# Fitting a minibinder to a Phytophthora bZIP transcription factor

A methionine at the start of a helix marks this site on a bZIP transcription factor from Phytophthora megakarya. Around it lie nonpolar side chains, acidic residues and the surface of a sheet, which a 94-residue minibinder meets with two helices and a loop. All structures and binding effects described here are computed, and none is measured.

Target: MNAPIDLTSLSWKQYNADLSGSALPEPTCWSVAVEYFRLFRNGFRESVPSSNNTEMIDSNTQIDFLRAVMASDVVYDSVVGVRALVRNWQRVTATHPDIDIRLVRLEKGSEASVVAIVKGLTTISENTVKYAFPHLVEGNYFSPLAQRLLGRQLEVDGVLQMTWDDKLGRVVNLQFQASMMTAMFRILGSLEDVASVFESAYMDPECRALAH

Starting binder: MKFRRKEVSWREFLRLIKRILRKNPGAQESILSLLDRAFRASSSVSDSDSDFSVSGLGFEDLRLFVEKSSDGTLILYVRSRKGLIFRFPVLDPR

Computed backbone of the complex, before any changes:
């Protein structure tokens, strides 16, 4: 990418005008949540040369959506800003290149919020181990524990709470939690081994990113 | 007679679980079941797709605590701000 990504706010009117000419109604927290999971179902789409014009979703569309519906200071768990949210999606996608996040249902949350129930599917790859569990790998050597994970399917139940500011007309908070511990136990059959996987991981058993 | 309850990180909590399971592997199913229920309670995720009454719920962060009694019994706590989700007494594996 030769130019920095523009993450300044984009009005809904401008975002809507950049779509195929159809006027969409003003967004609600509900409609934003539905569109969020539609656009990010397979993670953040990195720009690649298109082989044809049949691409349905690309990173520009995903970024423009975030610019249109997220507050500039949106909070995702403990991290602030649209740039941080994009970086988080980039990390998730690099870790899980085949991620498939299905929206199972959407529920009304507390006032001005919605709760999305989701199911994520991914196959543990070398990228997964290297980015999330680097202690299980040294150079090109994958430990016996890592070898037991490689190629196995993770099916993870998750919940996202999206909080809306009616006055701003934008999302101000996103909180995500997923039961990674249960998914990992299904693969390993041993809670001791699950604990070893998470001991120095870059995510906790609730799927929160951890500092190095 | 006992230590005050100490809040711990997930890493500390998992280290303790690992020690417990080395001495008492039979506790695994109980500990896993309690942790799964704690996660479901904190996220308000329904056990059933037919449970339509779950609407309106939100997230609460889980807080993890350990307490050790003078007799070596460990008590693991997982709680939300609304109250105790569960406690699980185990013997100190040392």

Each step is compared with the parent, the best design so far. Substitutions are always in the binder, and residues numbered above 94 belong to the target.

## The second helix

The first step changes Phe39 to Glu, removing a ring that rests on the target's Gln177, Ala178 and Ser179. Computed binding goes up sharply, and this becomes the parent. Glu39 makes no steady contact, but the binder shifts: Arg11 gains hydrogen bonds to the backbone of Phe198 and Met203 and a salt bridge to Asp204. Losing the ring probably permits a better seating.

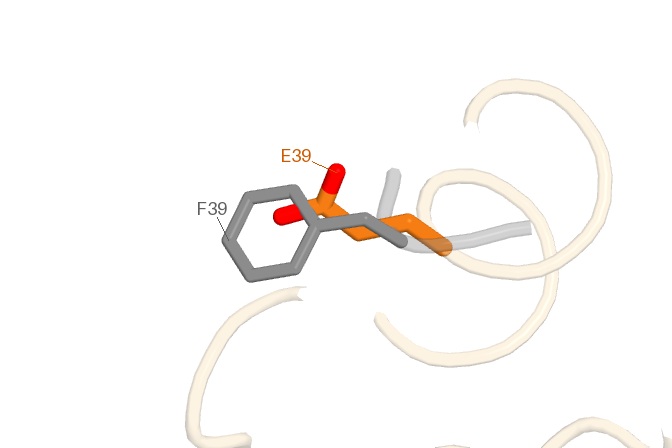
Phe39 to Glu, with the old binder overlaid on the new pose, the old side chain gray and the new orange; target residues, blue in other close-ups, are too distant to appear. The close-ups each come from a single predicted structure, whose polar contacts are dashed; the text goes by what most predictions agree on, which may be fewer bonds.

Leu35, which only grazes Leu191, next becomes Phe. The variant is expected to be a much weaker binder. Phe35 reaches Met181, but the pose moves and Arg11 loses its newly gained bonds, suggesting that bulk here disturbs the seating.

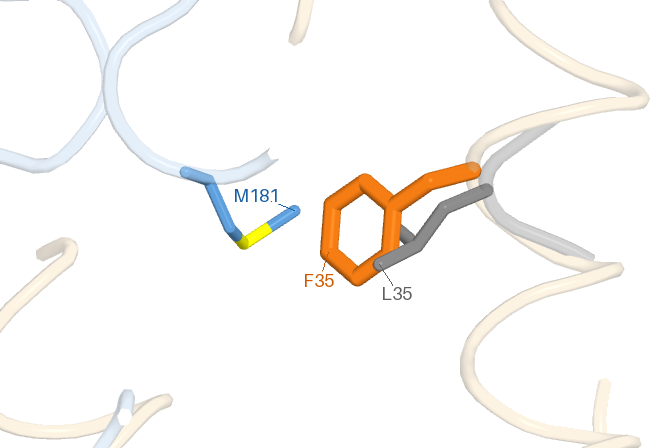
Leu35 to Phe beside target Met181, with the old binder overlaid on the new pose.

Leu32 to Phe enlarges a side chain lying against Phe185 and Leu191. Computed binding is essentially unchanged, and the parent stays. The ring adds Met181 and Thr182, while a shift costs Arg11 backbone bonds; gain and loss may cancel.

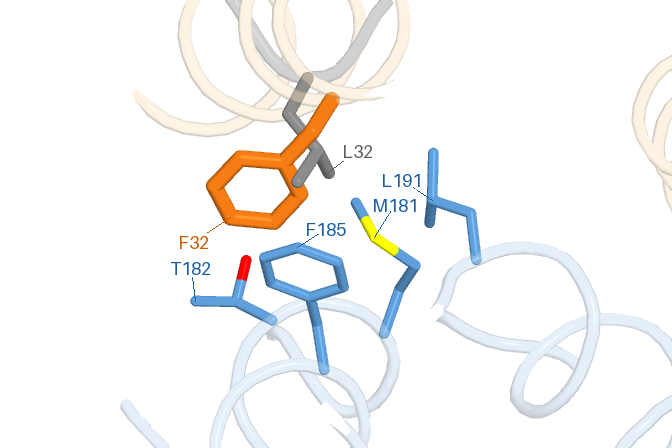
Leu32 to Phe among target Met181, Thr182, Phe185 and Leu191, with the old binder overlaid.

## The first helix

Arg11 to Ser shortens the residue that bonds to the backbone of Phe198, Glu199, Ala201 and Met203 and pairs with Asp204. Computed binding goes down steeply. Ser11 holds nothing steadily, presumably lacking arginine's reach, charge and array of hydrogen-bond donors.

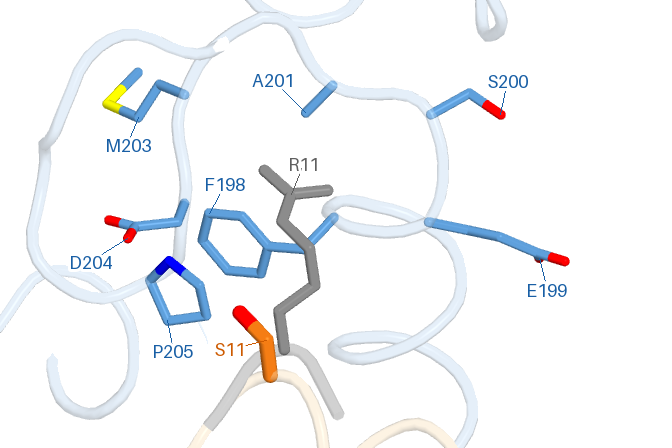
Arg11 to Ser beside target residues Phe198 through Pro205.

One step combines Lys18 to Tyr, Leu21 to Arg, Leu32 to Phe and Asp61 to His. Lys18 touches Ala195, Ser196 and Glu199; Leu21 covers Leu191 and Glu192; Leu32 meets Phe185 and Leu191; Asp61 brushes Gln177. A far weaker binder is expected, with no reliable placement. Phe32 was tolerated alone, so suspicion falls on the others, perhaps the lost Lys18–Glu199 salt bridge or the new charge beside Leu191.

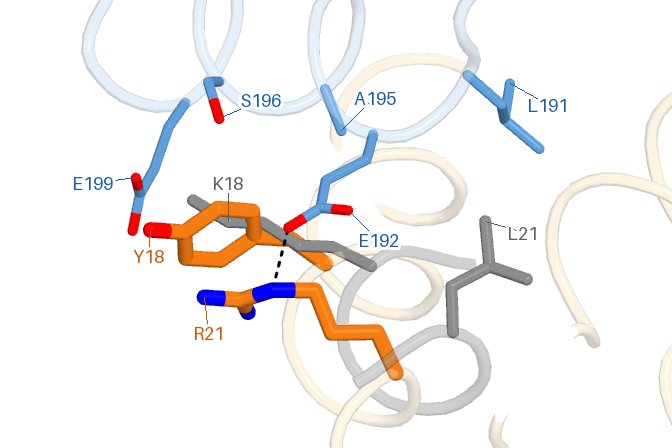
Lys18 to Tyr and Leu21 to Arg near target Leu191, Glu192, Ala195, Ser196 and Glu199.

Leu14 to Arg comes with Ser53 to Thr. Leu14 nestles among Val194, Ala195, Phe198 and Pro205, whereas Ser53 scarcely reaches Glu107. Computed binding goes down heavily, and the pose is uncertain. Burying a charge in that nonpolar hollow is the likelier cause.

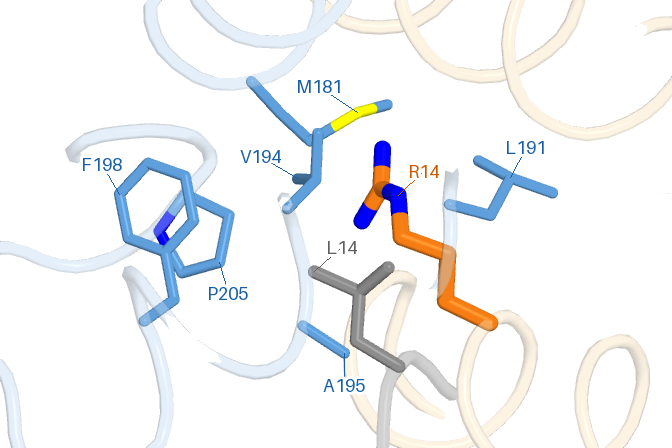
Leu14 to Arg, overlaid on the parent's pose near target Val194, Ala195, Phe198 and Pro205.

## The loop and the patch around Met181

Trp10 to Tyr and Phe59 to Trp alter two rings touching Met181; Trp10 also rests on Pro205 and Glu206. The result is expected to be a stronger binder, and both substitutions carry forward. Tyr10 lets go of Met181, while Trp59 spreads across Met181, Phe185 and Leu191. That wider nonpolar cover may explain the gain, though neither change is tested alone.

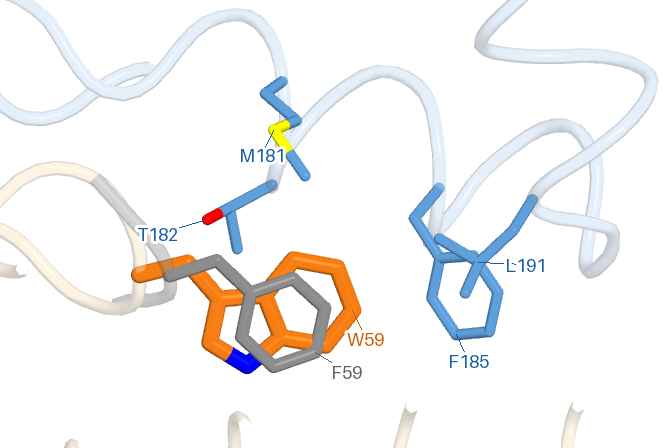
Phe59 to Trp against target Met181, Thr182, Phe185 and Leu191.

Ser43, which has no lasting target contact, becomes Met. Computed binding goes down. Met43 finds no partner either, and although Tyr10 now touches Met181, the contacts do not explain the decline.

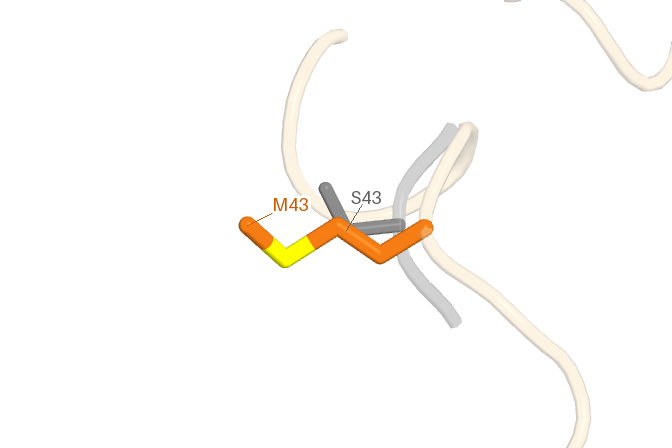
Ser43 to Met, with no target residue close enough to show.

Arg11 to Glu, Ile31 to Leu, Phe52 to Tyr and Leu57 to Trp arrive together. Arg11 holds the backbone around Ala201 and pairs with Asp204, Ile31 touches Leu191, Phe52 has no steady partner, and Leu57 lies on the sheet around Val159 and Gln177. This design is expected to be a much weaker binder. It docks differently, with Glu11 against Ser200 and Trp57 against Met180. Reversing the charge facing Asp204 and crowding the sheet are both plausible causes.

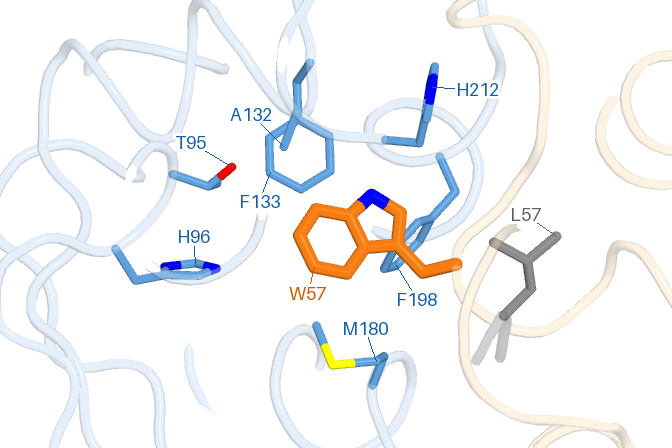
Leu57 to Trp near target His96, Phe133, Met180 and Phe198, with the old binder overlaid on the new pose.

Another step joins Lys18 to Arg, Leu21 to Phe, Ser53 to Phe and Glu60 to Asp. Lys18 pairs with Glu199, Leu21 covers Leu191, Ser53 bonds through its backbone to Arg105, and Glu60 hydrogen-bonds to Thr182 and the backbone from Met180 to Thr182. Computed binding goes far down, leaving no dependable pose. Aspartate may be too short for those bonds, but the blame cannot be apportioned.

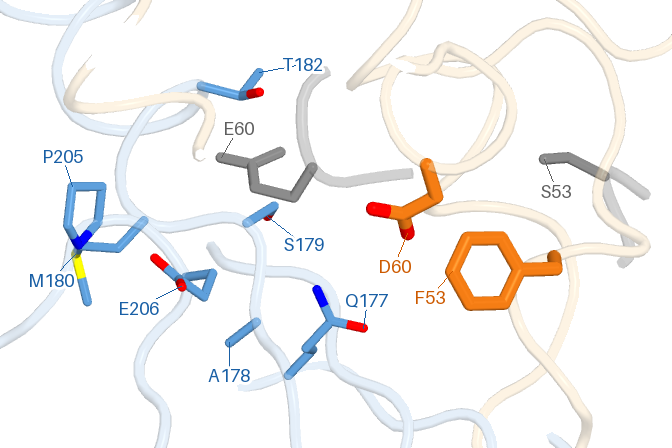
Glu60 to Asp and Ser53 to Phe, overlaid on the parent's pose, with target Gln177, Met180, Thr182 and Glu206.

Glu60 to His revisits that site, alongside Arg22 to Lys, Ile31 to Met and Phe52 to Tyr. Arg22 forms a salt bridge with Glu192, Ile31 meets Leu191, and Phe52 remains unpartnered. The expectation is a much weaker binder. In a shifted pose, His60 merely rests on Gln177 and Glu206, and Lys22 touches Glu192 without the salt bridge. A carboxylate suits the exposed backbone NH groups at a helix's start, so its loss probably matters.

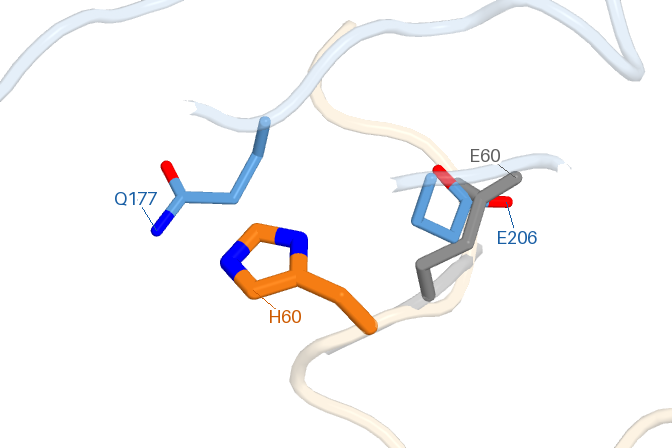
Glu60 to His beside target Gln177 and Glu206, with the old binder overlaid.

Tyr10 to Trp restores the original ring over Pro205 and Glu206, while Leu57 to Pro replaces the side chain lying on the sheet. Computed binding goes down markedly. Trp10 regains Met181 and bonds to Glu206, but Pro57 loses steady contact and Trp59 leaves Leu191. Proline, short and rigid, is the likelier culprit.

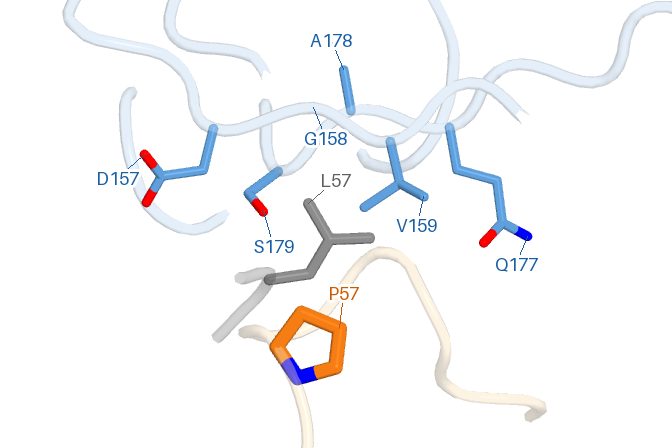
Leu57 to Pro beside target Asp157 to Val159 and Gln177 to Ser179.

## The helical face around Ala195

Leu14 to Ala trims the residue in the hollow by Phe198, and Arg22 to Lys alters the partner of Glu192. The pair is expected to make a far weaker binder, and no clear pose emerges. Alanine probably leaves the hollow underfilled, though Lys22 may contribute.

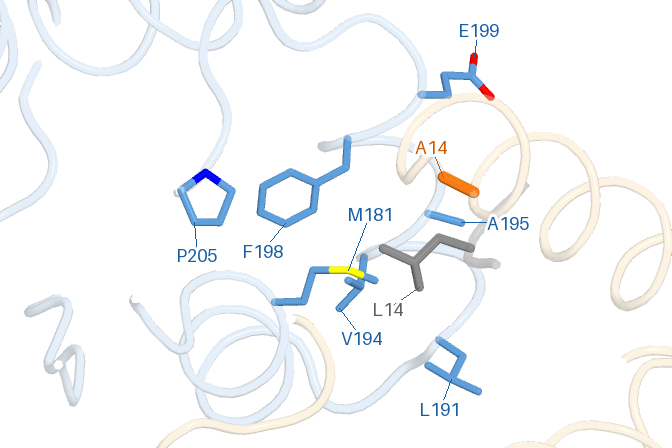
Leu14 to Ala among target Met181, Val194, Ala195, Phe198 and Pro205.

Lys18 to Leu removes the amine that bonds to Ser196 and Glu199, and Leu35 to Ser shrinks a residue skimming Met181. Computed binding goes down sharply, again without a trustworthy pose. Leucine cannot replace those polar bonds, and serine might loosen the packing of the binder's helices.

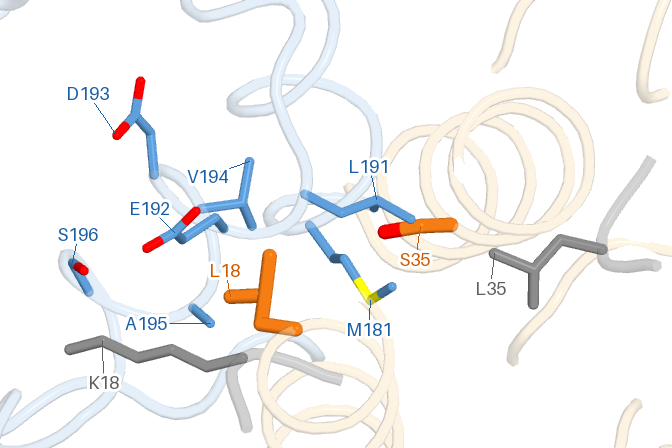
Lys18 to Leu and Leu35 to Ser, overlaid on the parent's pose near target Met181, Leu191, Ala195 and Ser196.

## Across the interface

The next step makes Tyr10 to His, Ser33 to Asp, Gly56 to Pro and Tyr77 to Asp. Tyr10 lies on Pro205 and Glu206, Gly56 grazes Asp157, and the other two lack steady target contacts. Computed binding goes up, giving a new parent with all four. His10 adds Met181 and a hydrogen bond to Glu206, Pro56 settles on Ile117, Asp157 and Val159, and neither aspartate engages the target. Either new fit could help, as could a stiffer loop.

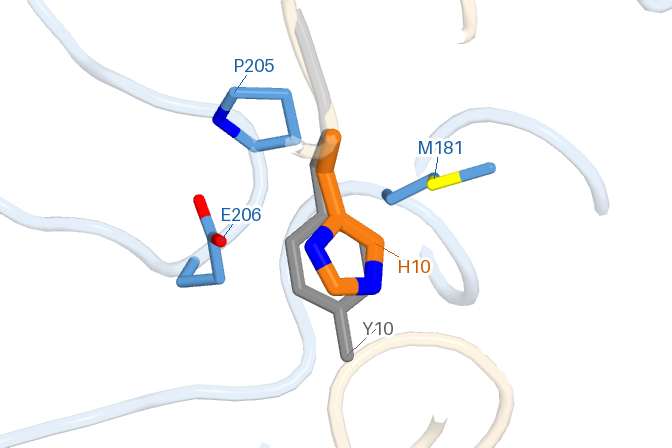
Tyr10 to His beside target Met181, Pro205 and Glu206.

Leu14, enclosed by Met181, Val194, Ala195, Phe198 and Pro205, now becomes Met. A much weaker binder is expected. The pose shifts, and Met14 trades Val194, Phe198 and Pro205 for Glu199. Nonpolar character alone seems insufficient: the hollow apparently prefers leucine's branched shape.

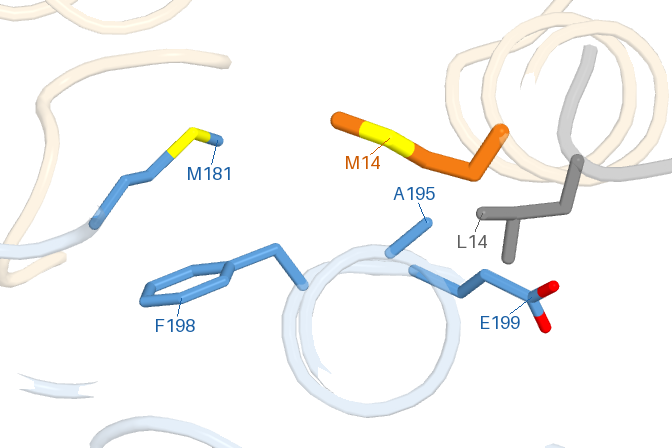
Leu14 to Met near target Met181, Ala195, Phe198 and Glu199, with the old binder overlaid.

Arg11 to Ile, Leu21 to Ser, Phe52 to Asn and Leu57 to Gln replace residues that contact Asp204, Leu191, Glu107 and Val159, respectively. Computed binding goes down greatly, and the placement is unresolved. Losing arginine's bonds could suffice, and the polar replacements probably give up nonpolar packing too.

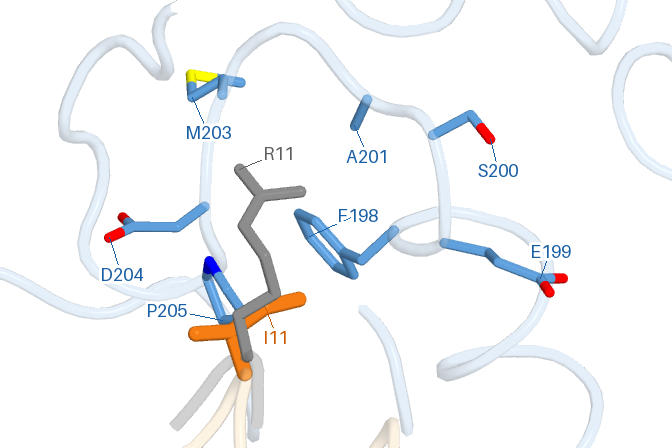
Arg11 to Ile beside target residues Phe198 through Pro205.

Gln28 to Glu changes a residue bonded to the backbone of Leu191, and Glu60 to Phe changes the one gripping Met180 through Thr182. The variant is expected to be a far weaker binder. Glu28 keeps its bond, but Phe60 lies on the sheet without hydrogen bonds and Pro56 loses its contacts, which points to position 60.

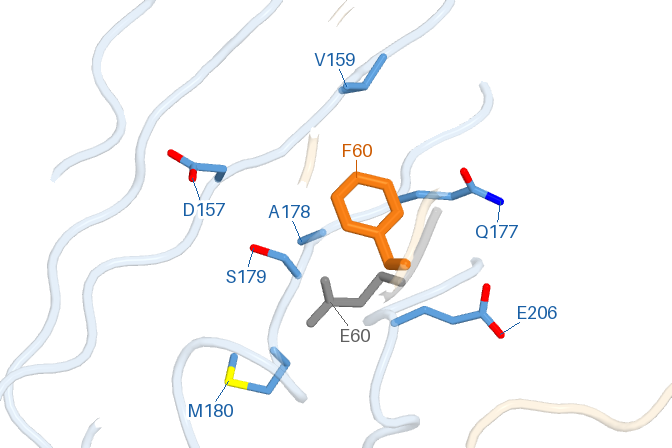
Glu60 to Phe near target Val159, Gln177, Ala178, Ser179 and Met180.

## What the site asks of a binder

The best design carries His10, Asp33, Glu39, Pro56, Trp59 and Asp77. It has a confidently modelled interface and is expected to be a much stronger binder than the starting design.

Final binder: MKFRRKEVSHREFLRLIKRILRKNPGAQESILDLLDRAERASSSVSDSDSDFSVSPLGWEDLRLFVEKSSDGTLILDVRSRKGLIFRFPVLDPR

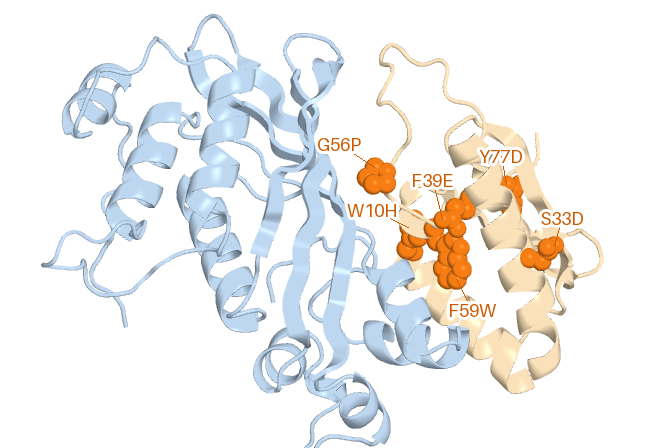
The final complex, with the target pale blue, the binder pale orange and side chains that differ from the start as orange spheres.

The predictions favor arginine at binder position 11, facing the target's backbone and Asp204, and leucine at 14, filling the hollow by Phe198. Single substitutions support both. Evidence from combined changes favors Glu60 at the start of the Met180 helix, Leu57 on the sheet, Leu21 over Leu191, and Lys18 and Arg22 opposite Glu199 and Glu192. Trp59 over Met181 and Phe185, His10 by Glu206 and Pro56 on the sheet also appear to suit the site, without individual proof.

The predictions argue against phenylalanine at 35 or 39, methionine at 43, and shortening or recharging the main anchors. Added packing appears worthwhile only when it leaves those anchors seated.